# Design review of an antibody Fv against a rubredoxin-like domain-containing protein

The target was a rubredoxin-like domain-containing protein, with this sequence: MSFPLDLDGFLRRECPHCEQEFKWHHGKTEEAPQDFVYPDVHWCPLCGQSAAIDQWWTPTQLDYQRAVVVGPLMDQVADELFSGISDSKNFKVTRASSRREVPDPLVEPDDMIIVEPPCHPWEPVKVDDDAKAPYFCLICGASFTV

The starting Fv, numbered sequentially along each chain, was: VH: QVQLQESGPGLVKPSETLSLTCTVSGFSVSKANWHWVRQAPGKGLEWLGVISRLKRTQYNTPFTSRLTISVDTSKNQFSLKLSSVTAADTAVYYCARAVHGAFAHWGQGTLVTVSS VL: EIVLTQSPDFQSVTPKEKVTITCRASQSVEKFLHWYQQKPDQSPKLLIKHISTLMSGIPSRFSGSGSGTDFTLTINSLEAEDAATYYCQQTLSHPYTFGQGTKLEIK

Computed backbone of the complex, before any changes:
């Protein structure tokens, strides 16, 4: 399961420390050095604190994942149970029309601007236009201005 | 301050290619998403498409086969080509820059007439 | 595609009166709804971004409100220079779309 990206391939993230939103590029950019390896942590471009790579989901992304993954799994289990109950001579198994609705796909607007850290320019981030410097490199945490 | 200026021929023959250029000053064309919008005489605004900082494009559905948007970083310009034009393509064409998705900067617009 | 429907299409108004223009989206556009003013022979001008944020240099008589699918542009005391066509726009998803426009004229 993947979440939507904006036009430039950026993925919305939320810092677990300051709870501000930003975006990072999904996957290596074409400008990345061939031997570049991602660190085990990322640093928030806005507050400079670090967290493990898997700690940056937005609440909306988590809610969507639950609705899209968990809900259909529960419906599939129910369907398998109902299909194991074959029609008998005295009653007919009817599928319920009250299946859980699948939510509309998320969209990712082009609502943020790119900033490039001088130390790792191949790993730019997107921040709100009104976010104030200094920013912090996603990869190493070094502060910078633009 | 950011300024946008459209340029190109004002008259294009049917079936030919409409070609426009937007010259950007006060800002690097390589640092933002750039949009084209048009407005037929007496009609509303119609979004045509966008080119991103990473040169990725998205076009409005009716134009996917006819529209090309491109960037020339050496001239700080971006361009529109619309092929196989008809009288329905007669419009004022605007270039625009989005800030938080909203179009805060617009060119002056240029009228392009499609006529024999 | 998200369709934006404005109301009214046209309104002739007296100076100093309050004017309300509505924009309805065919599905939620979240906060990504913006308002533009276009005077004859001019390019559009961004008045309000993200429902209610008034752009710098725009008179305080303009305001925006709404949420989800229903949005309103209000001019609290109409001035003669406000005669123009007004457009709403969504930028949540491509293709970006505009409302059909609302033309205001002075009586």
């Amino acid at each position: 399961m993947s979440f939507p990206l904006d036009l430039d391939g950026f993925l919305r993230r939320e810092c677990p420390h300051c709870e501000q939103e930003f975006k990072w590029h999904h996957g290596k950019t074409e400008e990345a050095p061939q031997d570049f390896v991602y660190p085990d942590v990322h640093w928030c471009p806005l507050c400079g604190q670090s967290a493990a790579i898997d700690q940056w989901w937005t609440p909306t992304q988590l809610d969507y994942q639950r609705a899209v993954v968990v809900g259909p799994l529960m419906d599939q289990v129910a369907d398998e149970l109902f299909s194991g109950i074959s029609d008998s001579k005295n009653f007919k198994v009817t599928r319920a029309s009250s299946r859980r609705e699948v939510p509309d796909p998320l969209v990712e607007p082009d609502d943020m601007i790119i900033v490039e850290p001088p130390c790792h320019p191949w790993e730019p981030v997107k921040v709100d236009d009104d976010a104030k410097a200094p920013y912090f490199c996603l990869i190493c945490g070094a502060s910078f201005t633009v | 301050q950011v300024q946008l200026q459209e340029s190109g021929p004002g008259l294009v023959k049917p079936s030919e290619t409409l070609s426009l250029t937007c010259t950007v000053s006060g800002f690097s064309v390589s640092k933002a998403n750039w949009h084209w919008v048009r407005q037929a005489p007496g009609k509303g605004l119609e979004w045509l498409g966008v080119i991103s900082r990473l040169k990725r494009t998205q076009y409005n559905t009716p134009f996917t086969s006819r529209l090309t948007i491109s960037v020339d970083t050496s001239k700080n310009q971006f361009s529109l080509k619309l092929s196989s034009v008809t009288a329905a393509d007669t419009a004022v064409y605007y270039c625009a820059r989005a800030v938080h998705g909203a179009f805060a900067h617009w060119g002056q617009g240029t009228l392009v007439t499609v006529s024999s | 595609e998200i369709v934006l429907t404005q109301s009214p299409d046209f309104q002739s108004v007296t100076p100093k009166e309050k004017v309300t223009i509505t924009c309805r989206a065919s599905q939620s556009v979240e906060k990504f709804l913006h308002w533009y003013q276009q005077k004859p022979d001019q390019s559009p001008k961004l008045l309000i971004k993200h429902i209610s944020t008034l752009m710098s240099g725009i008179p305080s008589r303009f305001s925006g409100s709404g949420s989800g699918t229903d949005f309103t542009l209000t001019i609290n005391s109409l001035e003669a220079e406000d005669a123009a066509t007004y457009y709403c726009q969504q930028t949540l998803s491509h293709p970006y779309t505009f409302g059909q426009g609302t033309k205001l004229e002075i009586k």

All structures and binding effects were computed predictions, not measurements.

## 1. H to W at light position 94

Substituting H to W at light position 94 was predicted to give far weaker binding than the starting design, which served as the first reference. In CDR-L3, the histidine had rested against target L7 and hydrogen-bonded to target D110. No reliable pose emerged with tryptophan, perhaps because the larger ring did not fit.

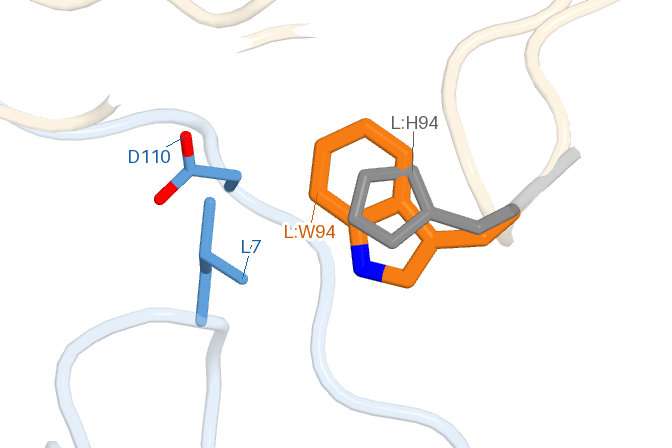
H to W at light position 94, with the old side chain gray, the new one orange, and target L7 and D110 blue. In every panel, a dashed line is a polar contact in that particular model; some don't hold up in repeat predictions, and the text doesn't count them.

## 2. F to Y at light position 32

With F to Y at light position 32, predicted binding improved. This CDR-L1 ring still lay against target P109 and D111 and now hydrogen-bonded to D111, although heavy H100 lost its contacts with target D129. The added hydroxyl probably suited the acidic loop, and this candidate became the reference.

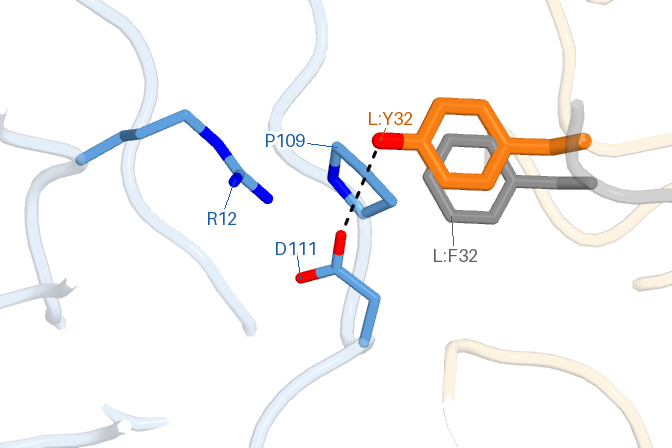
F to Y at light position 32, beside target R12, P109 and D111.

## 3. Y to M at light position 32

The candidate carrying Y to M at light position 32 was modelled as a far weaker binder than the reference. It could not be placed on the target with confidence. Methionine lacks both the flat ring that had covered target P109 and the hydroxyl suited to target D111, a plausible explanation. Tyrosine stayed.

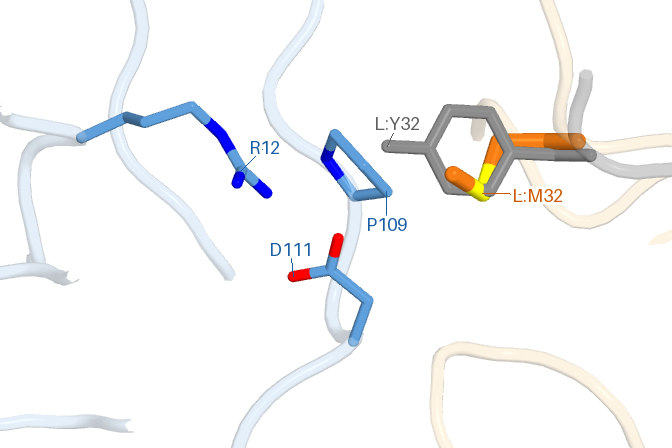
Y to M at light position 32, beside target R12, P109 and D111.

## 4. R to Y at heavy position 56

After R to Y at heavy position 56, computed engagement with the target fell sharply. This CDR-H2 residue kept its packing against target L7 and D8 but lost its hydrogen bond to the D8 backbone. A rigid ring may have adapted poorly to this loop, and arginine was retained.

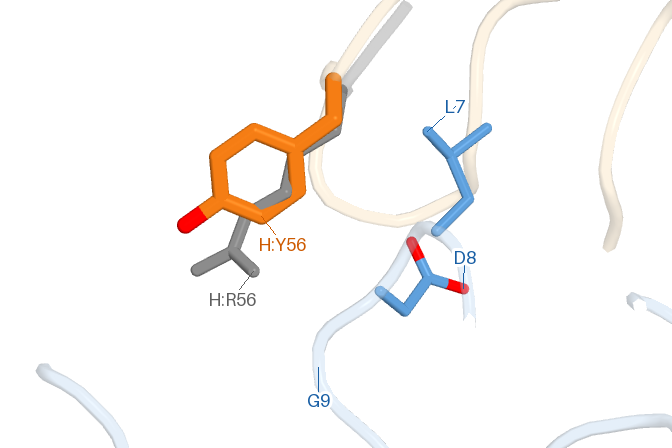
R to Y at heavy position 56, with target L7, D8 and G9.

## 5. L to D at light position 92

Applied to the reference, L to D at light position 92 strongly disfavored predicted binding. The CDR-L3 leucine had leaned on target V107, and the substitution left no dependable pose. A carboxylate was presumably a poor match for a nonpolar patch on an acidic loop. Leucine stayed.

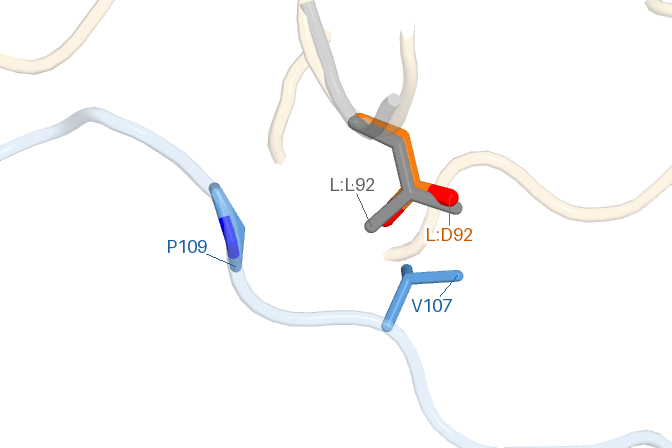
L to D at light position 92, near target V107 and P109.

## 6. N to R at heavy position 33 and L to M at light position 92

Combining N to R at heavy position 33 with L to M at light position 92 was expected to give far weaker binding. Heavy N33, in CDR-H1, had only grazed target D8 and D110, while light L92 had contacted target V107. The new pose was too uncertain to interpret, and neither substitution could be blamed alone. Both were dropped.

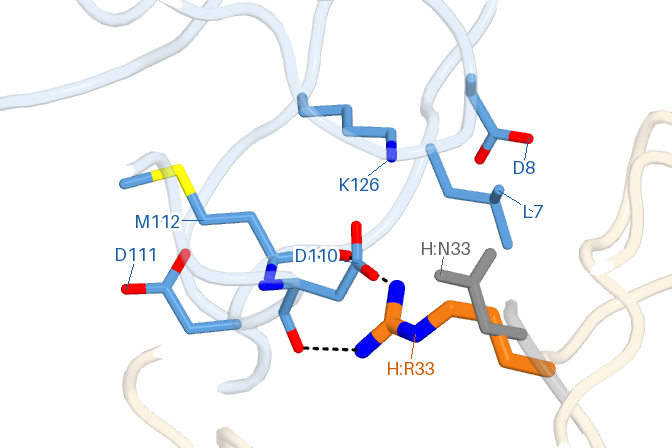
N to R at heavy position 33, among target residues including D8, D110 and M112.

## 7. H to G at heavy position 100

With H to G at heavy position 100, modelled binding improved over the reference. The CDR-H3 histidine had by then settled against target D128, whereas glycine only skimmed target D111 and D129. The contacts did not explain the gain, though relief of crowding or backbone strain was possible. Glycine was carried forward.

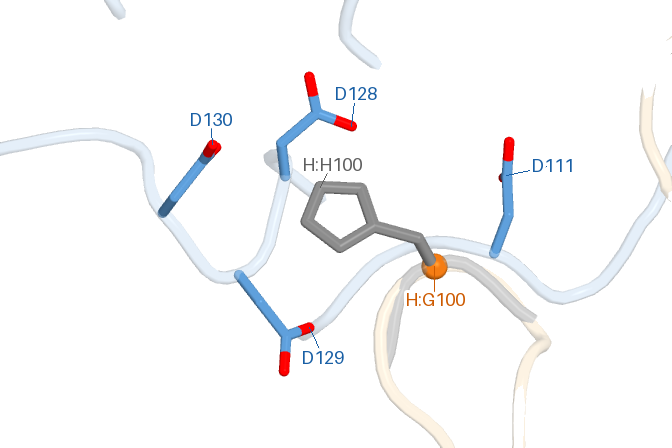
H to G at heavy position 100, with target D111, D128, D129 and D130.

## 8. G to K at heavy position 100

The candidate with G to K at heavy position 100 was predicted to be a weaker binder. Yet lysine lay against target D128, bonded through its backbone to target D129 and formed a salt bridge with target D130. Heavy K31 also gained a backbone hydrogen bond with target I114. Confining and desolvating a long side chain may have cost more than these contacts returned, and glycine remained.

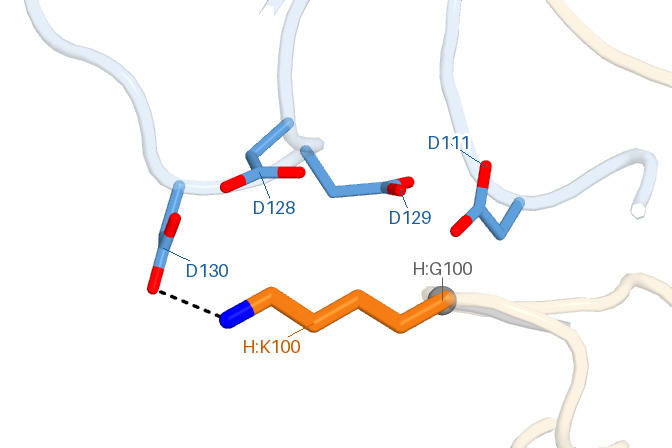
G to K at heavy position 100, with target D111, D128, D129 and D130.

## 9. T to V at heavy position 57

Following T to V at heavy position 57, predicted engagement remained about steady. Either CDR-H2 residue made only marginal contact with target L7, suggesting that the hydroxyl mattered little. The reference was unchanged.

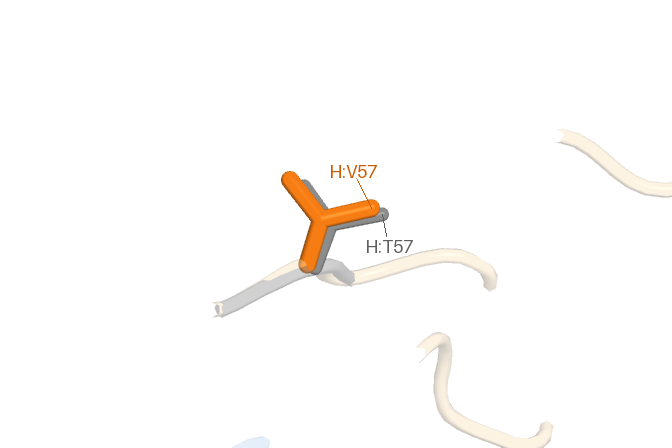
T to V at heavy position 57, with no target residue near enough to draw.

## 10. R to N at heavy position 53

Introducing R to N at heavy position 53 favored computed binding. This CDR-H2 position gave up a salt bridge with target E116 but stayed against target I114, and it gained a hydrogen bond to target K126 and a backbone-mediated one to target D8. Nearby, heavy K31 met target I114 and heavy N33 bonded to the target D110 backbone, while heavy R56 lost a bond to the target L7 backbone. The smaller, neutral side chain may have let the heavy loops seat better. This candidate became the reference.

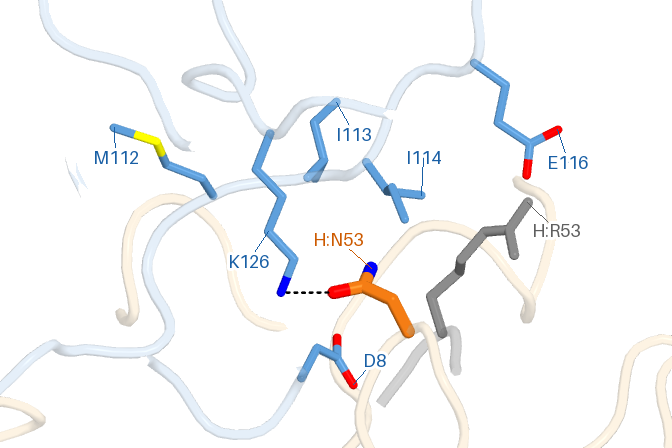
R to N at heavy position 53, among target residues including D8, I114, E116 and K126.

## 11. Q to K at heavy position 58 and G to S at heavy position 100

Together, Q to K at heavy position 58 and G to S at heavy position 100 were expected to give binding on par with the reference. Lysine largely gave up the glutamine's contact with target L7, while serine hydrogen-bonded to target D128 and, through its backbone, to D129. Light K49 gained a salt bridge with target D130, but heavy K31, N33 and N53 lost contacts acquired in candidate 10. Gains and losses may have cancelled, and neither substitution was kept.

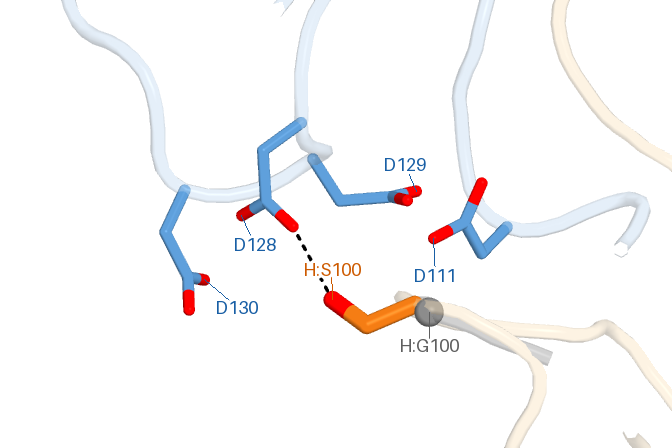
G to S at heavy position 100, with target D111, D128, D129 and D130.

## 12. S to A at light position 93

With S to A at light position 93, predicted binding held roughly level. Both residues merely brushed target V107, so this CDR-L3 hydroxyl appeared dispensable. Heavy K31 lost its contact with target I114 at no evident cost. The reference kept serine.

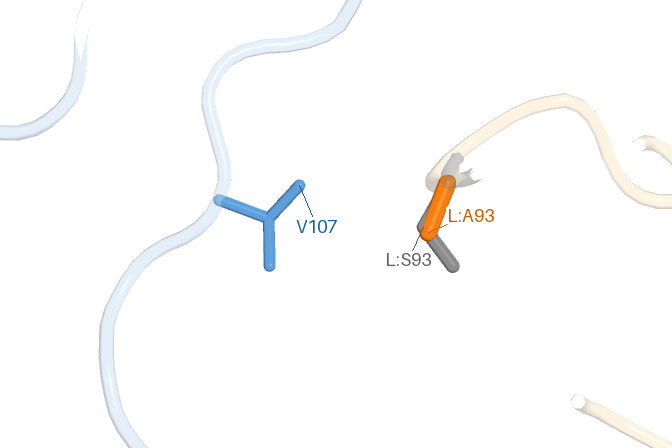
S to A at light position 93, near target V107.

## 13. Y to S at light position 96

The candidate bearing Y to S at light position 96 was essentially no different in modelled binding. The CDR-L3 tyrosine had scarcely reached target D110, and serine made no consistent contact, so there was probably little to lose. Heavy N33 gained a bond to the target M112 backbone and light L92 reached target P109, without net benefit. Tyrosine stayed.

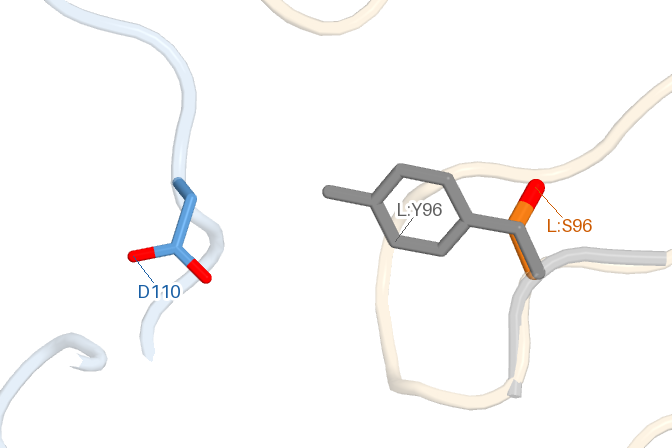
Y to S at light position 96, near target D110.

## 14. K to V at heavy position 31

After K to V at heavy position 31, computed engagement stayed much the same. Packing between this CDR-H1 residue and target I114 gave way to a hydrogen bond between their backbones, while heavy N33 lost its bond to the target D110 backbone. The exchange appeared even and was not carried forward.

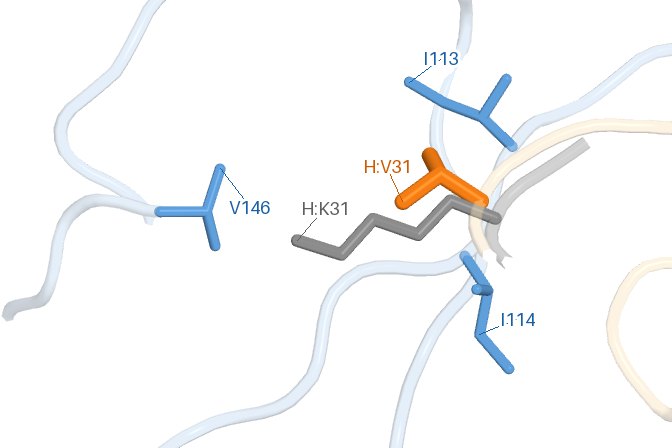
K to V at heavy position 31, beside target I113, I114 and V146.

## 15. R to N at heavy position 56

Applied to the reference, R to N at heavy position 56 was predicted to be about neutral for binding. Arginine by then only rested against target L7. Asparagine kept that contact and hydrogen-bonded to the L7 backbone and to target D8. Read alongside candidate 4, this suggested that the position needed no positive charge but suited a non-aromatic polar residue. Arginine remained.

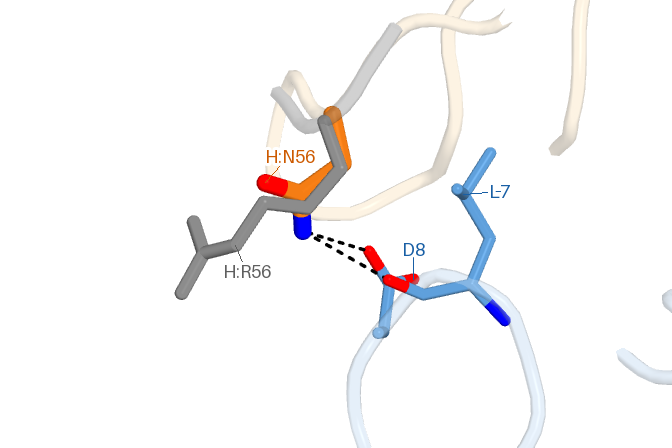
R to N at heavy position 56, beside target L7 and D8.

## 16. H to R at light position 94

Substituting H to R at light position 94 was expected to give far weaker binding. Where histidine had hydrogen-bonded to target D110, arginine formed a salt bridge and bonded to its backbone. However, the pose shifted: heavy S52 left target L7 and heavy K31 left target I114, even as heavy R56 paired with target D8. As with tryptophan, a larger residue seemed hard to accommodate, and histidine stayed.

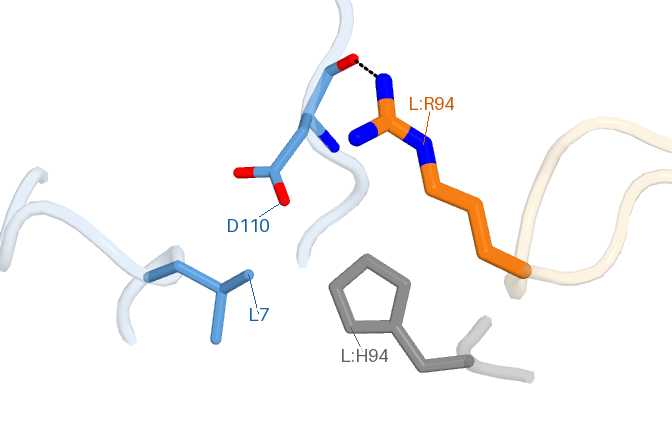
H to R at light position 94, beside target L7 and D110.

## 17. N to Q at heavy position 53 and L to R at heavy position 54

With N to Q at heavy position 53 and L to R at heavy position 54, predicted binding improved. Glutamine gave up the bonds to target D8 and K126, lay along target strand residues I113 and I114, and hydrogen-bonded to the I114 backbone. Arginine preserved leucine's contacts with target D8 and I114 while adding a hydrogen bond to target H25 and a salt bridge with target E31. The longer reach of these side chains may have outweighed losses elsewhere, including a salt bridge between heavy R97 and target D129. Neither substitution was tested alone, and both were kept.

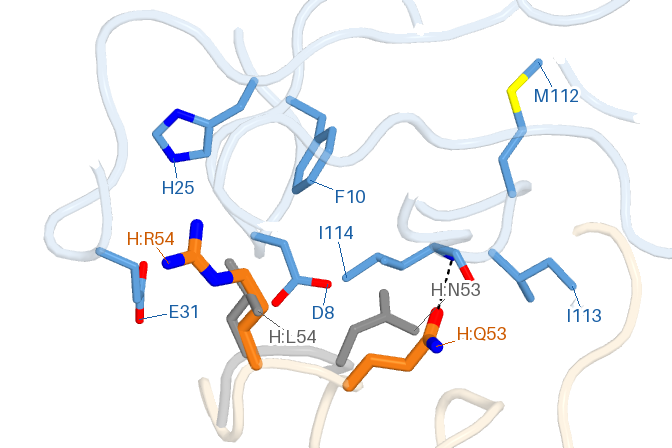
N to Q at heavy position 53 and L to R at heavy position 54, among target residues including D8, H25, E31, I113 and I114.

## The final design and what the predictions favored

Candidate 17 was the best overall, with a confidently modelled interface and far better predicted binding than the start. It carried F to Y at light position 32, R to Q at heavy position 53, L to R at heavy position 54 and H to G at heavy position 100.

Its sequence was: VH: QVQLQESGPGLVKPSETLSLTCTVSGFSVSKANWHWVRQAPGKGLEWLGVISQRKRTQYNTPFTSRLTISVDTSKNQFSLKLSSVTAADTAVYYCARAVGGAFAHWGQGTLVTVSS VL: EIVLTQSPDFQSVTPKEKVTITCRASQSVEKYLHWYQQKPDQSPKLLIKHISTLMSGIPSRFSGSGSGTDFTLTINSLEAEDAATYYCQQTLSHPYTFGQGTKLEIK

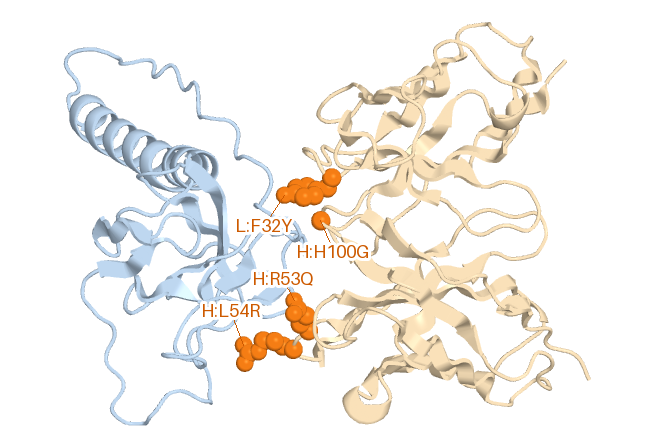
The final complex, with the target pale blue, the binder pale orange and the side chains that differ from the start as orange spheres.

Along the target loop from V107 to D111, the predictions favored a hydroxyl-bearing aromatic at light 32, a nonpolar leucine at light 92 and histidine at light 94. Around target L7, D8 and the I113 to I114 strand, they favored a neutral amide at heavy 53, best as glutamine paired with arginine at heavy 54, and accepted arginine or asparagine at heavy 56. Beside target D128 to D130, they preferred a very small residue at heavy 100. Heavy S52 and V99 also contacted the target but were never varied, while heavy 31 and 57 and light 93 and 96 tolerated the substitutions tried.

The predictions argued against larger residues at light 94, methionine at light 32, aspartate at light 92 and tyrosine at heavy 56. Although the site was acidic, adding positive charge was no general remedy: lysine at heavy 100 and arginine at light 94 both formed salt bridges, and both lowered predicted binding.